The target was a YgiT-type zinc finger domain-containing protein from Clostridiaceae.

Target sequence: MDNKLRCFLCGEELIEGTSDVRAGWGRYRVRFYGVRSLICEGCGDTIFSKYDVFIIQSLSKLFLEFPFAQRPKKMDLTNVYDLFIENEQLIYNIDIKELKLYEDKGIYSFSREELIMYTDKKMMHA

Starting minibinder sequence: GHFYFEAPAPKRIRRDADAAVELVMRRIRELDPNATFEVVKQRNDDGEVEAVILSAESARPELNIVISFPVDLNAPN

Computed backbone of the complex, before any changes:
Amino acid sequence: MDNKLRCFLCGEELIEGTSDVRAGWGRYRVRFYGVRSLICEGCGDTIFSKYDVFIIQSLSKLFLEFPFAQRPKKMDLTNVYDLFIENEQLIYNIDIKELKLYEDKGIYSFSREELIMYTDKKMMHA
Amino acid sequence: GHFYFEAPAPKRIRRDADAAVELVMRRIRELDPNATFEVVKQRNDDGEVEAVILSAESARPELNIVISFPVDLNAPN
């Protein structure tokens, strides 16, 4: 994401960082941690690329494949977000039922190592 | 189904999301007069707006962005 922009609300500098976002479909809501964004140092406004939103939209939609009680309500992407950025085909090729979600105190995550191996496996079948 | 997206925004924007959206669109148009926008108002079961999502489309890649304006329906609760 090009950070030459200034905040459209207050005119202060935007910095690269991460934000917590809420996403969902219907009644389902999930909070994602570690989502790439530009953040205004003056007022705290956040700006996302369309691809960042597409990642969140796609992941939250994939979680709908689980029964409602099993859907993550909190999902930490901090340690894996770069994998989605670096491998644009990953989000299009995820079968969420083939990946294990790990849970600690109500916060779900992917194993980075397993996601790397999954990505390699999927890309070998092109 | 409708996709829901909410991200951090200043508290003063949460009280007047429509004004904030109008301001941002105006400032983006100053950079690209041909920019186009999609504004999506996300409503609760009572028909009240919970968030406003602004998506901008521009020939300038850095202006192809999304901003979320969450609305505080009961501020201050």

All structures and outcomes here were predicted by computer, and none was measured in an experiment.

## Candidate 1: F3H and P10L

Applied to the starting design, the first parent, F3H and P10L were predicted to disfavor binding strongly. The binder's loop residue F3 had nestled among target A23, W25, V53, I56 and Q57, whereas histidine kept only W25 and Q57. Binder position 10 exchanged target C43 and D45 for G44. A smaller, more polar ring probably suited the largely hydrophobic patch poorly, though either change could have contributed. Both were dropped.

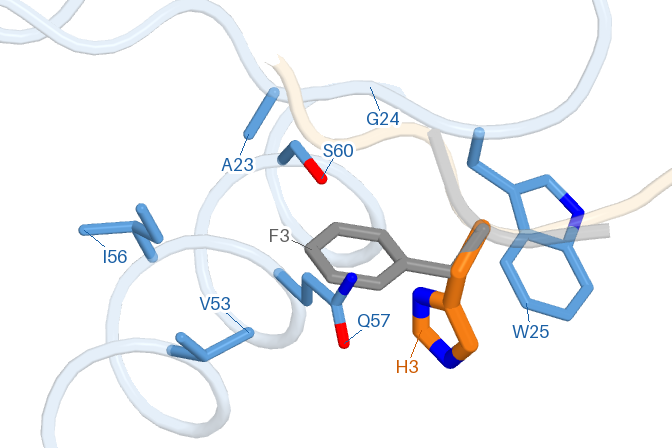
F3H beside target A23, W25, V53, I56 and Q57, with the old side chain gray, the new one orange and target residues blue. Dashes in these pictures mark polar contacts in a single prediction; the text goes by what most predictions agree on, which may be fewer bonds.

## Candidate 2: N64H

When N64H was made, binding was expected to be comparable to the parent's. The loop asparagine had only grazed target F48, S49 and K50, while histidine rested against K50 and formed a backbone hydrogen bond with it. Binder A56 lost its own bond to that lysine, perhaps cancelling the gain. The parent stayed.

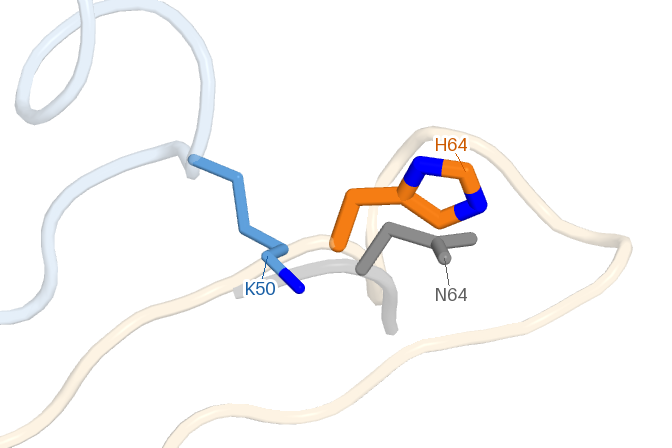
N64H beside target K50.

## Candidate 3: F3D and I65Y

With F3D and I65Y, the modelled complex seemed much more loosely bound. Aspartate formed a salt bridge with target K61 but gave up A23, V53 and I56. In the binder's fourth strand, Y65 kept target I47, lost F8 and reached L5, L38, F48 and S49. The new contacts apparently could not replace the hydrophobic ones lost at both positions, and neither change was kept.

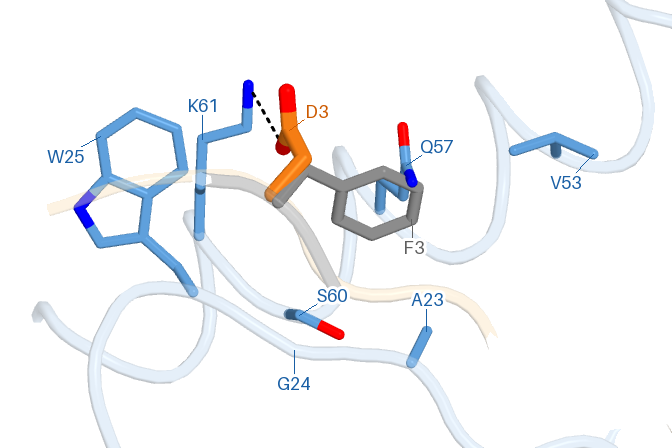
F3D near target A23, W25, V53, Q57 and K61.

## Candidate 4: Y4D and I28M

Applied to the parent, Y4D and I28M were predicted to disfavor binding. Y4, in the binder's first strand, had lain across target R22, A23, G24 and R29. Aspartate kept the backbone bond to G24 and formed a salt bridge with R29, but covered less surface. In the binder's helix, M28 touched target F8 as isoleucine had. Losing the broad ring was the likelier cause, though it was not tested alone. The pair was discarded.

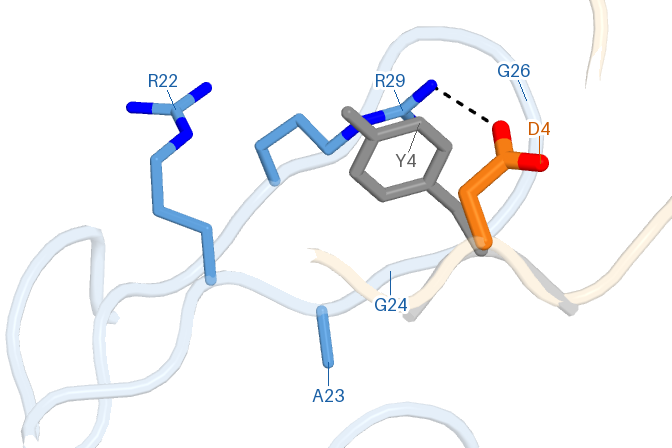
Y4D beside target R22, A23, G24 and R29.

## Candidate 5: E62K

Once E62K was made, predicted binding remained comparable. The loop glutamate had touched target L5 and sat close to the like-charged D2. Lysine gave up both contacts and hydrogen-bonded to the backbone of target N3. Any relief from repulsion may have been offset by lost packing, including that of binder F3 with target V53. The parent retained E62.

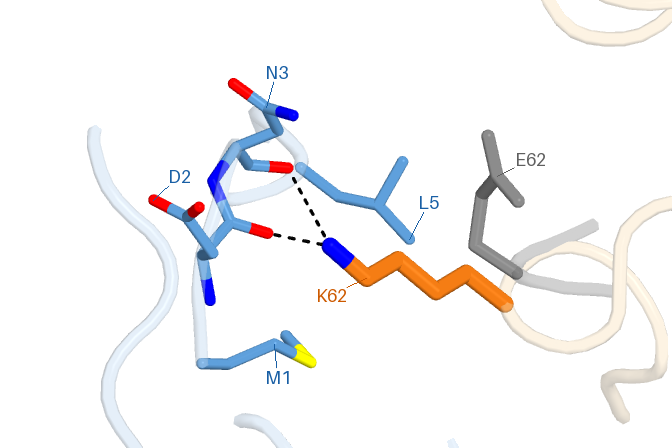
E62K near target D2, N3 and L5.

## Candidate 6: S68P

With S68P, the modelled complex seemed more tightly bound. Serine, in the fourth strand, had made no lasting target contact, but proline set its nonpolar ring against target F48. Nearby, binder I65 gained target F48 and binder I67 gained target F8. Farther away, binder K11 formed a backbone bond with target C43, while binder I13 left target L9.

Proline often disrupts strands because it lacks a backbone amide hydrogen, but here the added hydrophobic packing plausibly outweighed any such cost. This candidate became the parent.

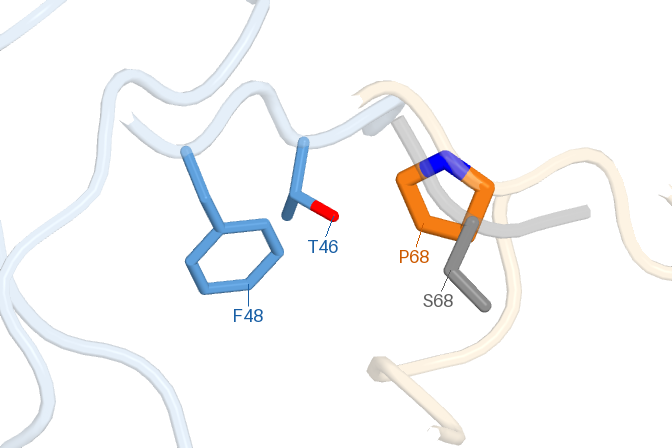
S68P beside target T46 and F48.

## Candidate 7: R14L and D45Y

Applied to the new parent, R14L and D45Y were computed to disfavor binding. In the helix, leucine settled against target L9, which arginine had only brushed. Binder loop position 45 made no consistent contact before or after. Elsewhere, binder Y4 lost target R22 and binder P10 lost target D45. These shifts did not clearly implicate either change, and both were dropped.

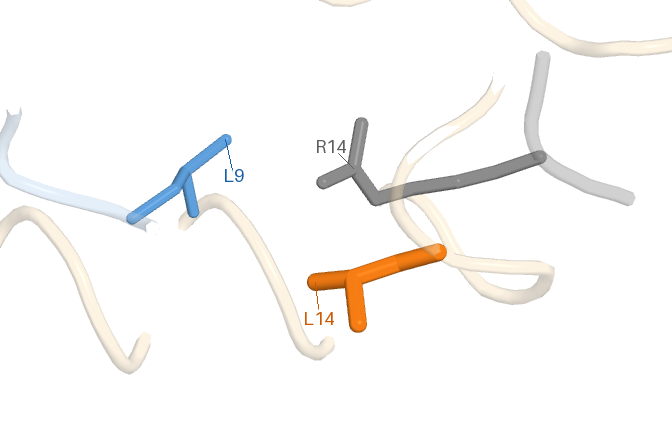
R14L near target L9, with the old binder laid onto the new pose.

## Candidate 8: K41L

When K41L was made, binding was expected to be comparable. Neither side chain at this second-strand position engaged the target steadily. A contact appeared between binder L23 and target L9 without evident benefit, and the parent stayed.

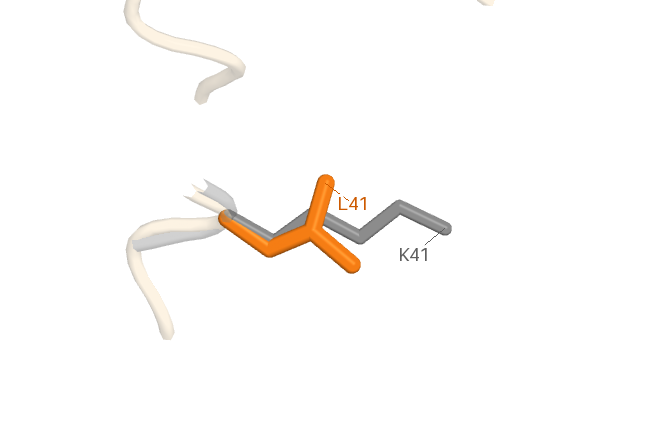
K41L, with no target residue close enough to be drawn.

## Candidate 9: I65Y

With I65Y alone, the predicted complex seemed more loosely bound. Isoleucine had fitted against target F8, I47 and F48, and tyrosine lost F48. A compact, branched side chain probably matched this nonpolar surface better than a long ring with a polar tip. The change was rejected, and it may also have contributed to the decline in candidate 3.

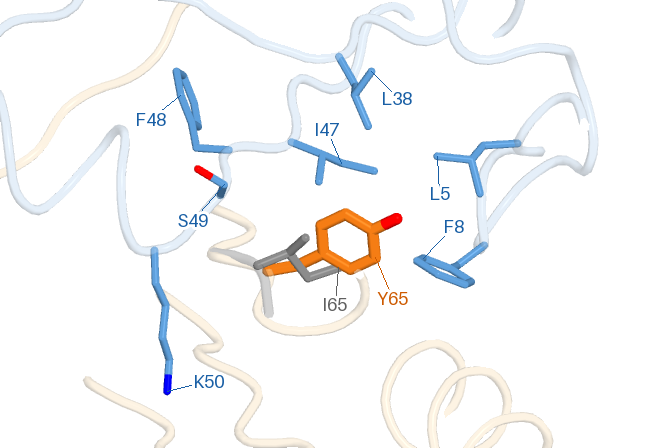
I65Y among target L5, F8, L38, I47 and F48.

## Candidate 10: A9V and K41L

Applied to the parent, A9V and K41L were predicted to disfavor binding. Valine lost the loop alanine's faint contact with target G44. Next to it, binder P10 lost target D45, and binder K11 lost hydrogen bonds to the backbone of target G42 and C43. Because K41L alone had been neutral, A9V was the probable cause, perhaps because its branched side chain displaced the loop. Neither was kept.

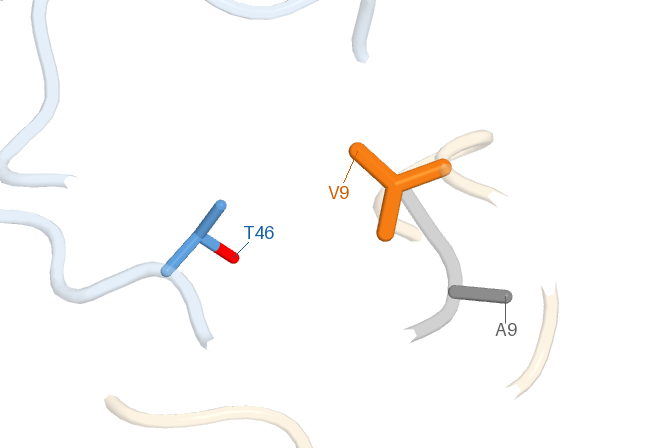
A9V near target T46.

## Candidate 11: A19E

After A19E was made, computed binding was comparable. This helix position had no stable target contact as alanine or glutamate, so the added charge presumably had little to act on. The parent was unchanged.

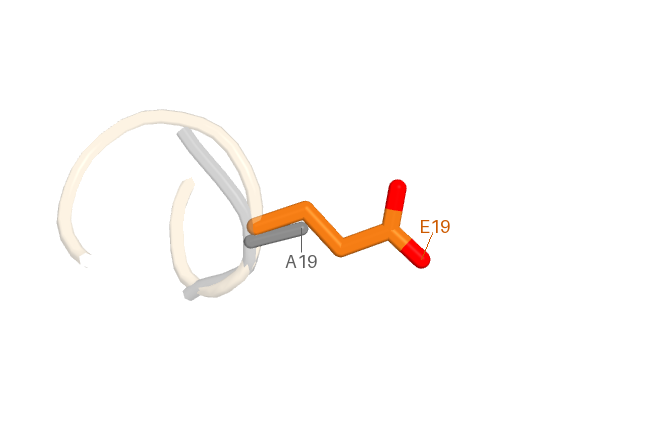
A19E, with no target residue near enough to be shown.

## Candidate 12: D45W

With D45W, the modelled complex seemed just as tightly bound. Tryptophan reached from the binder's loop to target R27, where aspartate had lacked a steady partner. A ring can stack against arginine, but this contact apparently added little, and the change was not carried forward.

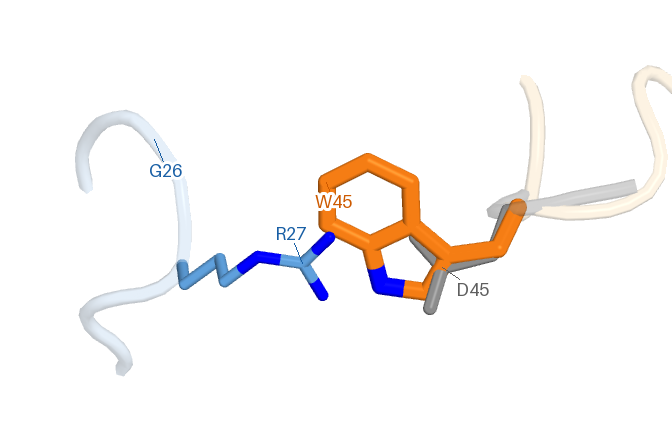
Binder D45W near target G26 and R27.

## Candidate 13: E57M

Applied to the parent, E57M was predicted to be binding-neutral. The third-strand glutamate had formed a salt bridge with target K50. Methionine leaned against that lysine instead, and binder A56 lost its hydrogen bond to it. Nonpolar contact with the lysine's long side chain may have compensated. The parent kept E57.

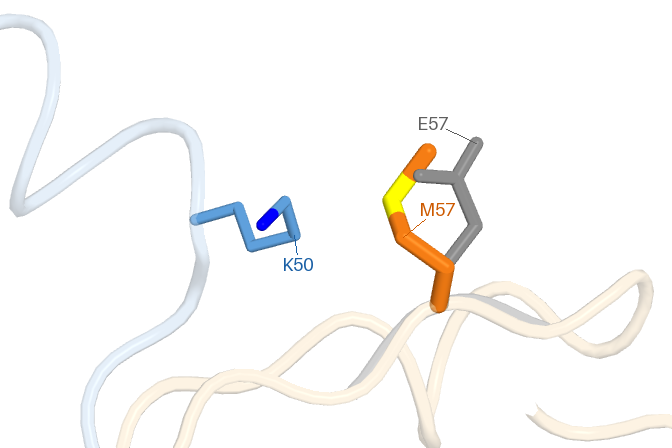
E57M beside target K50.

## Candidate 14: D45E

When D45E was made, binding was expected to be comparable. The longer acid still found no steady partner, and the bond from binder A56 to target K50 disappeared at no apparent cost. The parent stayed. Tolerance of both glutamate and tryptophan here hinted that R14L had been the liability in candidate 7, without proving it.

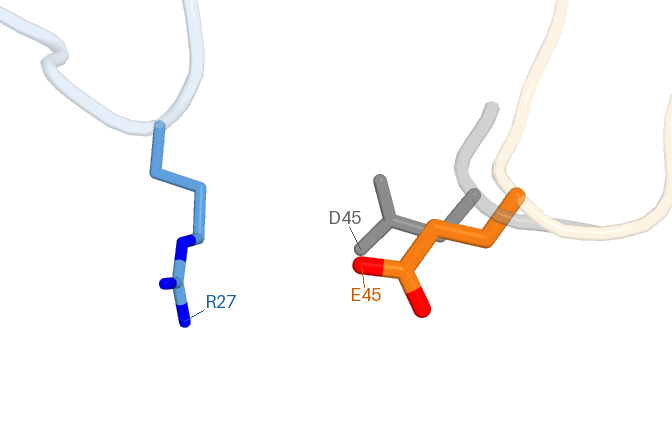
Binder D45E near target R27.

## Candidate 15: F3I and L63I

With F3I and L63I, the predicted complex seemed more loosely bound. Binder I3 touched only target V53, abandoning A23, W25, I56 and Q57, and neighboring Y4 lost its backbone bond to target G24. Binder loop position 63 still met target L5. The contacts pointed toward F3I, suggesting that hydrophobicity without a broad ring was insufficient, although the changes were not separated. Both were discarded.

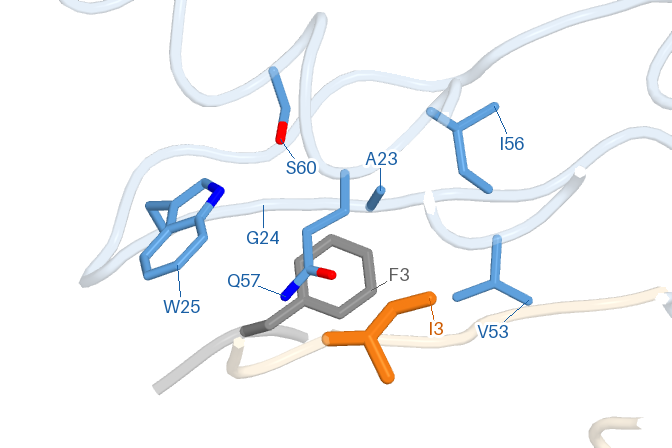
F3I near target A23, W25, V53, I56 and Q57.

## Candidate 16: P8A and I13S

Applied to the parent, P8A and I13S were predicted to favor binding. The loop proline had rested against target S19 and D20, whereas alanine made a backbone hydrogen bond to target T46. Binder position 13 had no steady contact before or after. Binder R12 gained a salt bridge with target D45, and binder P10 and A20 reached target G44 and L9, respectively, while binder K11 released target G42 and C43.

A more flexible loop may have settled into a better arrangement, but neither change could be credited alone. Both were kept.

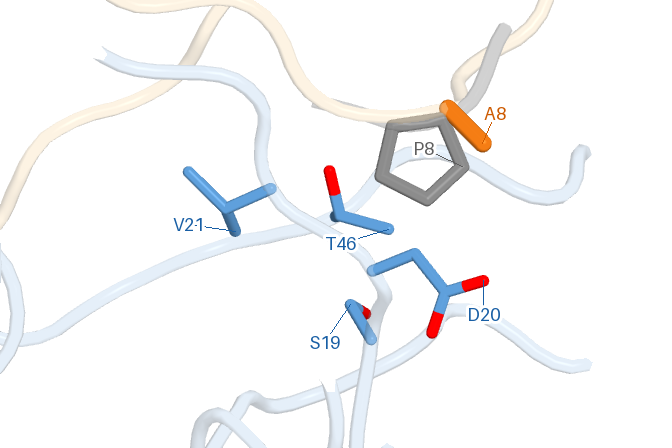
P8A near target S19, D20, V21 and T46.

## The resulting design

The best design combined S68P, P8A and I13S, and was predicted to bind far better than the starting minibinder.

Final sequence: GHFYFEAAAPKRSRRDADAAVELVMRRIRELDPNATFEVVKQRNDDGEVEAVILSAESARPELNIVIPFPVDLNAPN

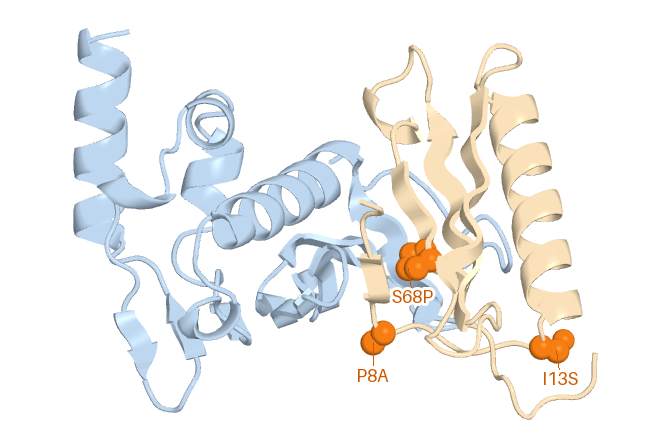
The whole final complex, with the target pale blue, the binder pale orange and side chains that differ from the start as orange spheres.

## What this target wanted

The predictions favored backbone pairing surrounded by hydrophobic packing. Binder Y4 and E6 paired with target G24 and R22, and binder N64 and V66 with target K50 and F48. Around those bonds, binder F5, A7 and P68 covered target F48, while the helix, through V24, R27 and I28, joined the fourth strand in covering target F8 and L9.

The clearest preferences were for proline over serine at binder position 68 and isoleucine over tyrosine at 65. Paired changes also suggested keeping large aromatic rings at 3 and 4, and small residues at loop positions 8, 9 and 13. The changes tried singly at binder positions 19, 41, 45, 57, 62 and 64 made little difference.

The predictions argued against added bulk at binder positions 9 and 65, and against trading the rings at 3 or 4 for smaller or charged side chains, even when a new salt bridge formed.